# Nanobody mutations at the surface of a Salinicoccus nucleotidyltransferase

The starting design is a nanobody that sits with all three CDR loops against its target, a DUF6036 family nucleotidyltransferase from Salinicoccus (possibly a single domain of it).

Target: MHKFYKDAIERYEMLDEMLEEAGISDVEIIIIGGEAGRTLLGEDKYRSTIDIDFISEQDLQSETIKIITNVGLELVGVSETPPPEDMQKKYPVSFKNLTVYYPSIEDFALTKLMSVRGKDEEDLINYPILDGCNLKEIRERIEEYKSYIVSDKNPDYNFKKLDEYIEKRRLIE

Starting design: QVQLVESGGGLVQPGRSLRLSCAASGYTISKAFNAWYRQAPGKQRELVASIIPLGSTDYADSVKGRFTISRDNGKNTVYLQMNSLKPEDTAVYYCNVSILRYWGQGTQVTVSS

Backbone model:
Amino acid sequence: MHKFYKDAIERYEMLDEMLEEAGISDVEIIIIGGEAGRTLLGEDKYRSTIDIDFISEQDLQSETIKIITNVGLELVGVSETPPPEDMQKKYPVSFKNLTVYYPSIEDFALTKLMSVRGKDEEDLINYPILDGCNLKEIRERIEEYKSYIVSDKNPDYNFKKLDEYIEKRRLIE
Amino acid sequence: QVQLVESGGGLVQPGRSLRLSCAASGYTISKAFNAWYRQAPGKQRELVASIIPLGSTDYADSVKGRFTISRDNGKNTVYLQMNSLKPEDTAVYYCNVSILRYWGQGTQVTVSS
């Protein structure tokens, strides 16, 4: 068993215990970033940090967020992801007070497309992420989401190069 | 060298069951996303069932309640149990390990009276 997957489940178990001790229940989080990539693409093929990034559609209290961050999970800002309410809650991993979800391949792709980071661009080119997506859905969701992005005019947003990435993926075959 | 070998396909009557197997070598399936895709003639390949390393599963709406993905980590094998088969399930079924990266050759499933 690879360390990263064992470490993730241990963190979720510890988080669940801390939530119970605090009397907090019904917490839902969606995993994104490196841990999502390792889950979907394989930990030996997708290199990332040990940090486990998450989002939630719940309006979590600051106390709850502090408990979550104490076990090594990091809350990601909403401007770097699809709206949490639009993300599919797939692959539930259930505990007493906590449910952890992993993303669809489309949601995972969108977290990289709504980024300006070169690392996320490299991932879209170097891994078969877009290859697995419903591209009509991707285009429709980008069109909707860019109207809510404060800096949607920034030419560096990865989604502005979507067609370029699709073509590069076709040539790698 | 990663190899995935599907088996268990065939011709069956509507309402019957089949179990597909995907034996992997050169890669430990428990470390990555495992999935079954299918492709009918003239159609795009579609995701049918998937399982992540932590054991959680997901299914296409068209197969929920009829199909079950599972794995045996000791045999390094992924399964698709297909119950209550319909003509619309006719397709070549492909095993996938590590989202879209490693593929088997496919196994034909034909549901016809």
């Amino acid at each position: 068993m690879h360390k990263f997957y064992k470490d993730a489940i241990e963190r979720y178990e510890m988080l669940d215990e801390m939530l119970e001790e605090a009397g907090i229940s019904d917490v839902e989080i969606i995993i994104i970033g490196g841990e999502a990539g390792r889950t979907l693409l394989g930990e030996d093929k997708y290199r990332s940090t040990i940090d486990i990034d998450f989002i939630s559609e719940q309006d979590l209290q600051s106390e709850t967020i502090k408990i979550i961050t104490n076990v090594g999970l990091e809350l990601v800002g909403v401007s770097e992801t699809p709206p949490p309410e639009d993300m599919q809650k797939k692959y539930p991993v259930s505990f007493k007070n906590l449910t952890v979800y992993y993303p669809s391949i489309e949601d995972f792709a969108l977290t990289k497309l709504m980024s300006v980071r070169g690392k996320d661009e490299e991932d879209l080119i170097n891994y078969p992420i877009l290859d697995g997506c419903n591209l009509k859905e991707i285009r429709e969701r980008i069109e909707e989401y860019k109207s809510y992005i404060v800096s949607d005019k920034n030419p560096d947003y990865n989604f502005k190069k979507l067609d370029e990435y699709i073509e590069k993926r076709r040539l790698i075959e | 060298q990663v190899q995935l070998v599907e088996s268990g396909g065939g011709l069956v009557q509507p309402g019957r069951s089949l179990r597909l197997s995907c034996a992997a070598s050169g890669y430990t399936i428990s470390k990555a996303f495992n999935a079954w895709y299918r492709q009918a003639p003239g159609k795009q390949r579609e995701l049918v069932a998937s399982i992540i390393p932590l054991g959680s599963t997901d299914y296409a709406d068209s197969v929920k309640g009829r199909f079950t993905i599972s794995r045996d980590n000791g045999k390094n094998t992924v399964y698709l149990q297909m119950n209550s088969l319909k003509p619309e399930d006719t397709a070549v079924y492909y095993c996938n390990v590590s989202i879209l990266r490693y593929w088997g050759q496919g196994t034909q499933v034909t549901v016809s009276s």

All structures and binding effects here are inferred by computation, not observed. Numbering is sequential along each chain, without an antibody scheme.

CDR2 lies against the target's strands, gathering around target Y91. Binder F33 in CDR1 and I99 in CDR3 pack on the helix bearing target L40 and hydrogen-bond to its backbone, while binder K31 reaches target H2 and Y5. Each candidate mutates the working design, the best so far, and is compared with it.

## 1. Positions 50 and 54

S50->W with L54->Y is predicted to weaken binding greatly. Binder S50 hydrogen-bonds to target Y91, and binder L54 packs among target I9, V93 and Y102. The larger aromatic side chains may crowd these sites, but the candidate has no reliable pose to confirm this and is dropped.

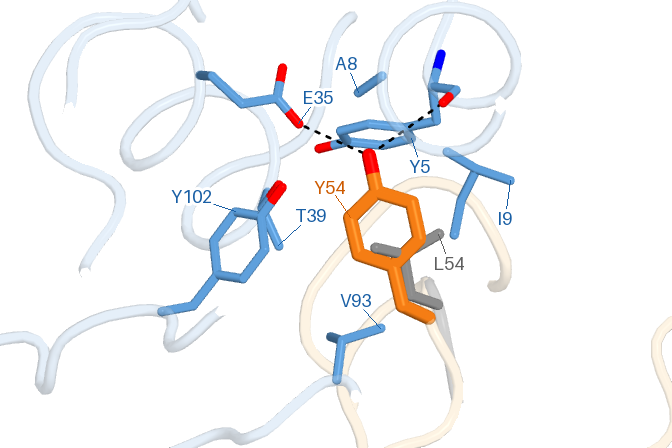
L54->Y near target I9, V93 and Y102, with the old side chain gray, the new one orange and target residues blue. Dashes in these pictures mark polar contacts in a single prediction; the discussion ignores those that don't recur across predictions.

## 2. Positions 52, 98 and 100

With I52->T, S98->N and L100->G, the candidate is expected to be a much weaker binder. Its placement is uncertain. Threonine offers less nonpolar surface to target T39, Y91 and Y102, glycine removes the side chain lying on target P128, and asparagine may disturb the hydrogen bond to the backbone of target L41. None is kept.

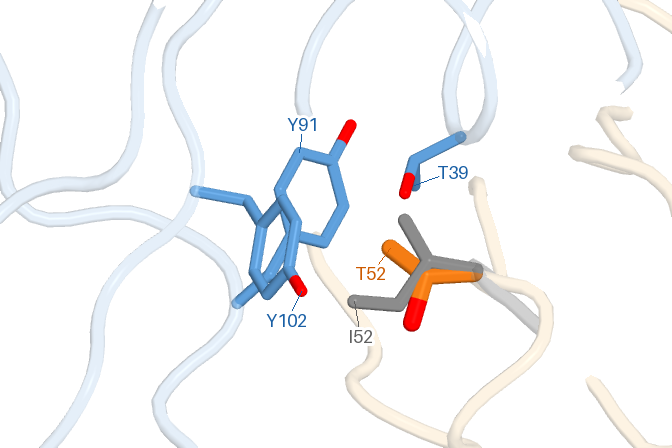
I52->T beside target T39, Y91 and Y102, overlaid on the earlier pose.

## 3. Positions 56, 99 and 101

The predicted effect of S56->I, I99->W and R101->W is strongly negative. Isoleucine lacks the hydroxyl with which binder S56 bonds to the backbone of target Y91 and P92, and tryptophan at 99 may be too bulky beside target L40 and I105. No convincing pose emerges, and the starting design stays.

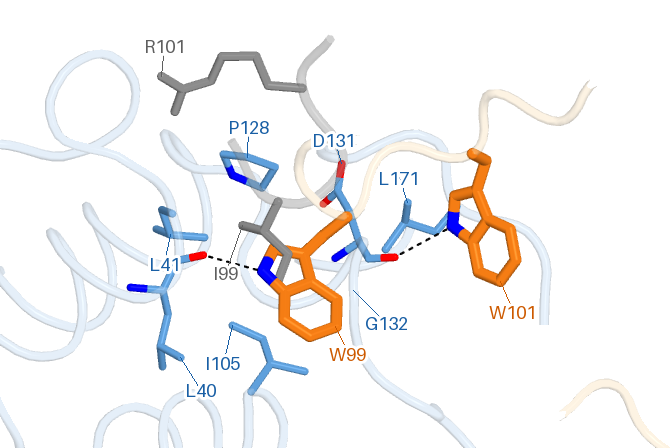
I99->W and R101->W near target L40, L41, I105 and P128.

## 4. Positions 99 and 102

I99->Y with Y102->L is predicted to strengthen binding, and this candidate becomes the working design. Binder Y99 keeps the packing on target L40 and I105 and reaches G132, giving up L41 packing and the backbone bond to L40. Binder position 102 makes no lasting contact either way.

Elsewhere, binder F33 gains packing on target Y91, and binder K31 moves from target H2 and Y5 to E43. A ring may cover the nonpolar patch better than isoleucine, though neither mutation is tested alone.

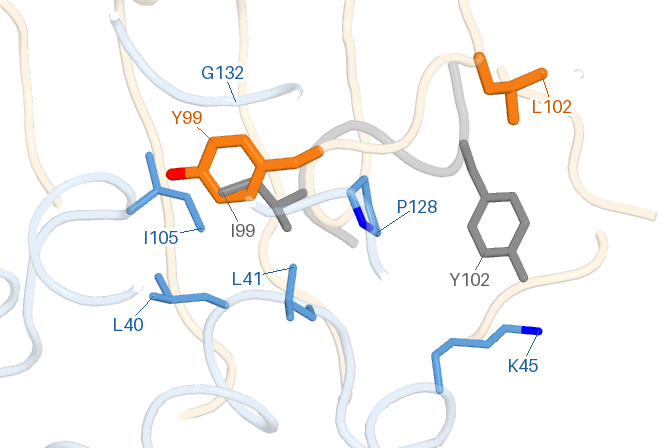
I99->Y and Y102->L with target L40, L41, I105 and G132.

## 5. Positions 98 and 99

S98->G and Y99->K give what is expected to be a far weaker binder. Binder K99 packs on target L41 but leaves L40, I105 and G132, while binder G98 only grazes L41, on which serine packed. A flexible, charged chain probably replaces the ring poorly here. Both are discarded.

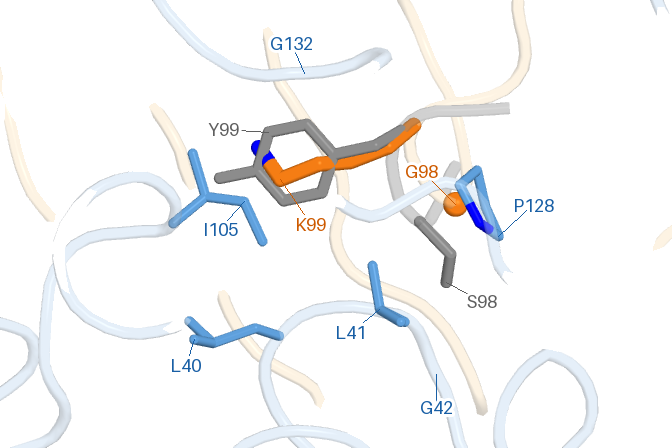
Y99->K and S98->G near target L40, L41, I105 and G132.

## 6. Positions 27, 56 and 100

For Y27->L, S56->D and L100->F, the predicted effect is sharply negative, and none is retained. The complex cannot be modelled with confidence. Aspartate cannot donate a hydrogen bond to the backbone of target Y91 or P92 as serine can, and leucine removes the ring resting on target K45. Binder L100 has little contact to lose.

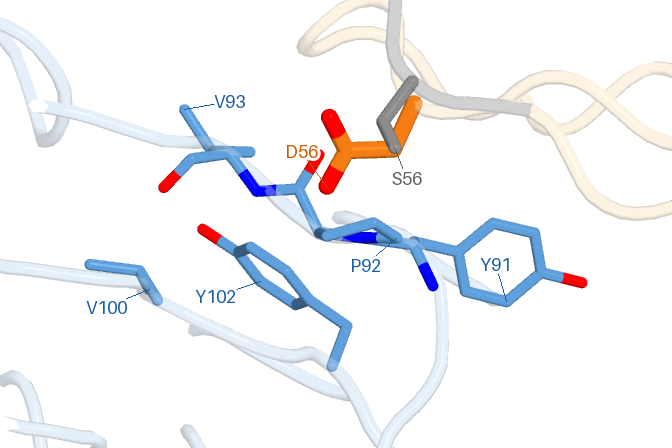
S56->D beside target Y91, P92 and V93, overlaid on the earlier pose.

## 7. Positions 31, 54 and 99

Together, K31->Y, L54->S and Y99->I are predicted to weaken binding substantially. Tyrosine cannot keep binder K31's salt bridge to target D44, serine offers little to target I9 and V93, and position 99 loses its ring. With the pose unresolved, any of these could be responsible. The working design stands.

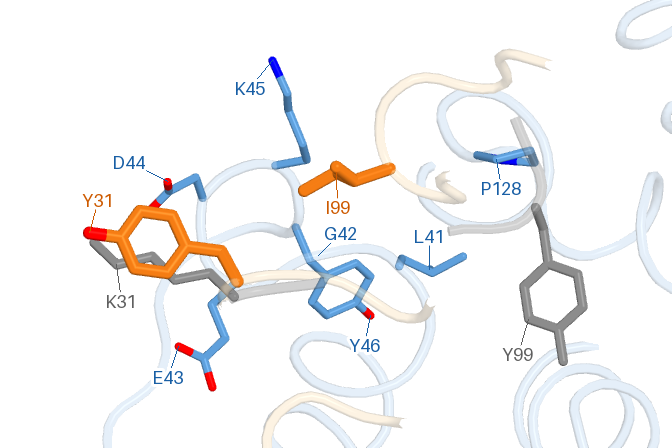
Y99->I and K31->Y with target L41, E43 and D44, overlaid on the earlier pose.

## 8. Positions 28, 31 and 33

The candidate carrying T28->N, K31->I and F33->Y is expected to be a much weaker binder and is set aside. It finds no dependable placement. Binder T28 has no persistent contact, so likelier causes are the lost charge beside target D44 or the hydroxyl added near target L40 and Y91.

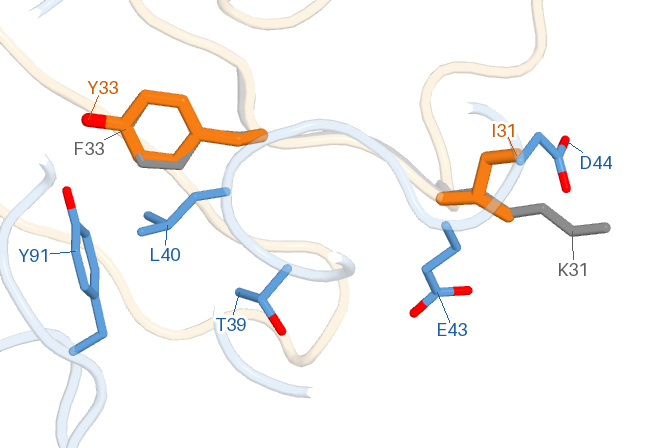
K31->I and F33->Y near target L40, D44 and Y91, overlaid on the earlier pose.

## 9. Positions 27, 33 and 57

Y27->D, F33->Y and T57->A have a large negative predicted effect and are not kept. Binder D27 trades packing on target K45 for a salt bridge. Binder Y33 holds target L40 but loses Y91, and position 57 remains peripheral. Binder P53 and S98 also lose packing. The new charge pair apparently cannot offset these losses.

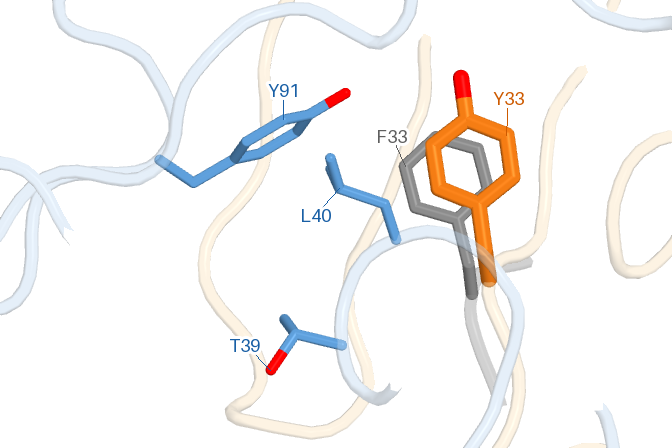
F33->Y among target T39, L40 and Y91.

## 10. Positions 31 and 56

K31->I with S56->R is predicted to weaken binding severely, leaving the working design unchanged. No trustworthy pose is obtained. Isoleucine cannot pair with target D44, and arginine is probably too long to reproduce serine's close bonds to the backbone of target Y91 and P92.

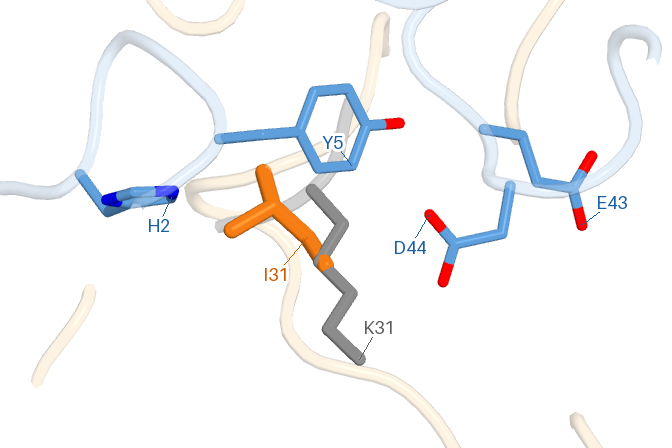
K31->I with target H2, Y5, E43 and D44.

## 11. Positions 27, 52 and 53

A far weaker binder is expected from Y27->D, I52->Q and P53->K, so none carries forward. The pose is indeterminate. Glutamine brings a polar amide to the site lined by target T39, Y91 and Y102, while replacing proline may loosen CDR2. Aspartate again removes the ring beside target K45.

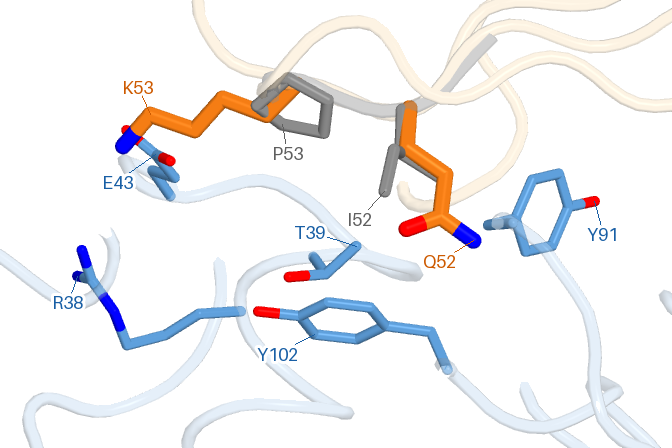
I52->Q and P53->K near target T39, E43, Y91 and Y102, overlaid on the earlier pose.

## 12. Positions 33 and 98

The predicted effect of F33->E and S98->L is heavily negative, and both are dropped. Glutamate puts a charge where phenylalanine packs on target L40 and Y91, and leucine adds bulk against target L41. Either could explain why the candidate lacks a well-defined pose.

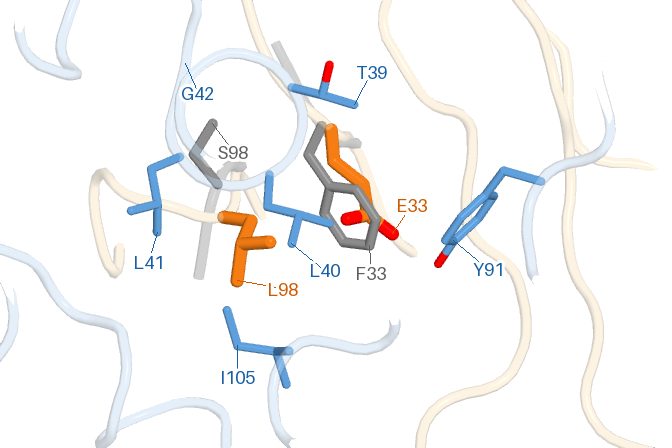
S98->L and F33->E near target L40, L41 and Y91, overlaid on the earlier pose.

## 13. Positions 54, 99 and 102

L54->I, Y99->I and L102->Y are predicted to weaken binding considerably and are not adopted. Binder I99 regains its backbone bond to target L40 but loses G132, and binder F33 leaves target Y91. Binder I54 keeps target I9 and V93 while exchanging target Y102 for Y12.

This candidate is the starting design plus L54->I. The drop exceeds the gain in candidate 4, suggesting that leucine's shape suits position 54 better.

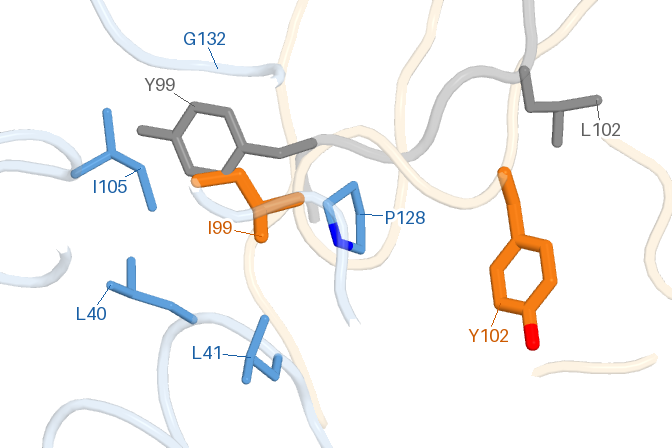
Y99->I and L102->Y with target L40, L41, I105 and G132.

## 14. Positions 32, 99 and 100

With A32->Y, Y99->F and L100->Q, the candidate is expected to be a stronger binder and becomes the working design. Where alanine merely brushed the target, binder Y32 packs on target G42 and hydrogen-bonds to D44. Binder F99 keeps target L40, I105 and G132, so the hydroxyl appears dispensable, and binder Q100 stays marginal.

Binder K31 loses target E43, and binder P53 loses target T39. The new tyrosine contacts plausibly explain the gain, but the mutations are not separated.

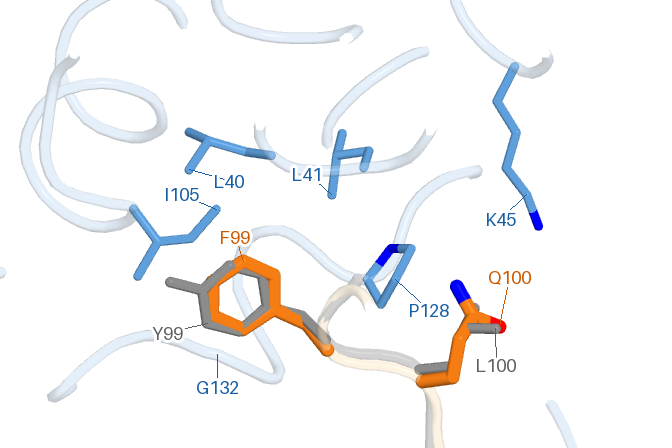
Y99->F and L100->Q near target L40, I105, P128 and G132.

## 15. Positions 52, 53 and 54

I52->V, P53->Y and L54->W have a strongly negative predicted effect and are discarded. The binder's position cannot be established. Valine shortens the side chain against target Y91, while the large rings may overfill the sites by target Y5, I9 and V93.

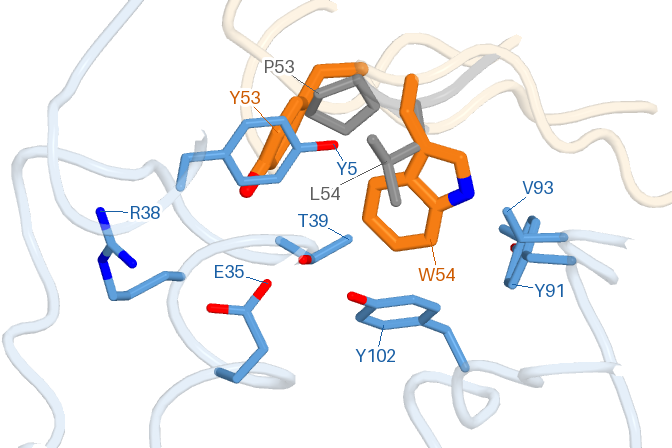
L54->W and P53->Y near target Y5, V93 and Y102, overlaid on the earlier pose.

## 16. Positions 32, 57 and 98

Y32->A, T57->I and S98->D are predicted to weaken binding greatly and are not kept. The pose shifts. Binder A32 loses target G42 and D44, binder D98 leaves target L41 for a salt bridge with K45, and binder I57 remains peripheral. Binder F33 also loses target L40, and binder S50 loses target Y91. These central contacts seem to matter more than the new ones.

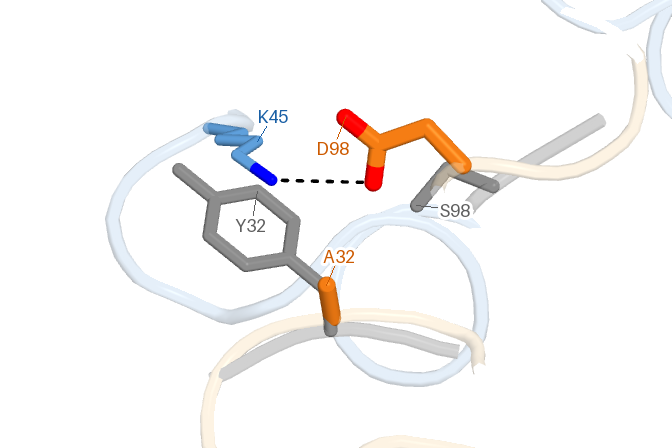
S98->D and Y32->A with target K45, the old binder overlaid on the new pose.

## The final design

Candidate 14 is the best overall. It differs from the start by A32->Y, I99->F, L100->Q and Y102->L, and is expected to be a much stronger binder, with a confidently modelled interface.

Final design: QVQLVESGGGLVQPGRSLRLSCAASGYTISKYFNAWYRQAPGKQRELVASIIPLGSTDYADSVKGRFTISRDNGKNTVYLQMNSLKPEDTAVYYCNVSFQRLWGQGTQVTVSS

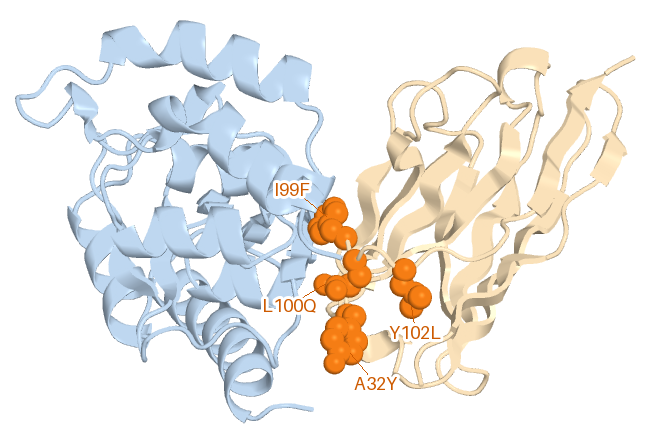
The whole final complex, target pale blue and binder pale orange, with side chains that differ from the start as orange spheres.

## What the predictions favor

On the target's strands, the predictions favor the original CDR2. Small hydroxyl side chains at binder 50 and 56 bond to target Y91 and the nearby backbone. Aliphatic I52 and L54 supply packing, P53 rests on target Y5, and D58 pairs with target K90.

Around target L40, they favor phenylalanine at binder 33, phenylalanine or tyrosine at 99, and serine at 98 against target L41. At the edges, tyrosine at binder 32 engages target G42 and D44, and binder R101 forms a salt bridge with target D131, despite the like charge of target R169 nearby.

They disfavor bulkier or more polar replacements in CDR2, charge at binder 33 or 99, and salt bridges to target K45 that come with lost central packing. Because every candidate combines mutations, these preferences for individual positions remain inferences.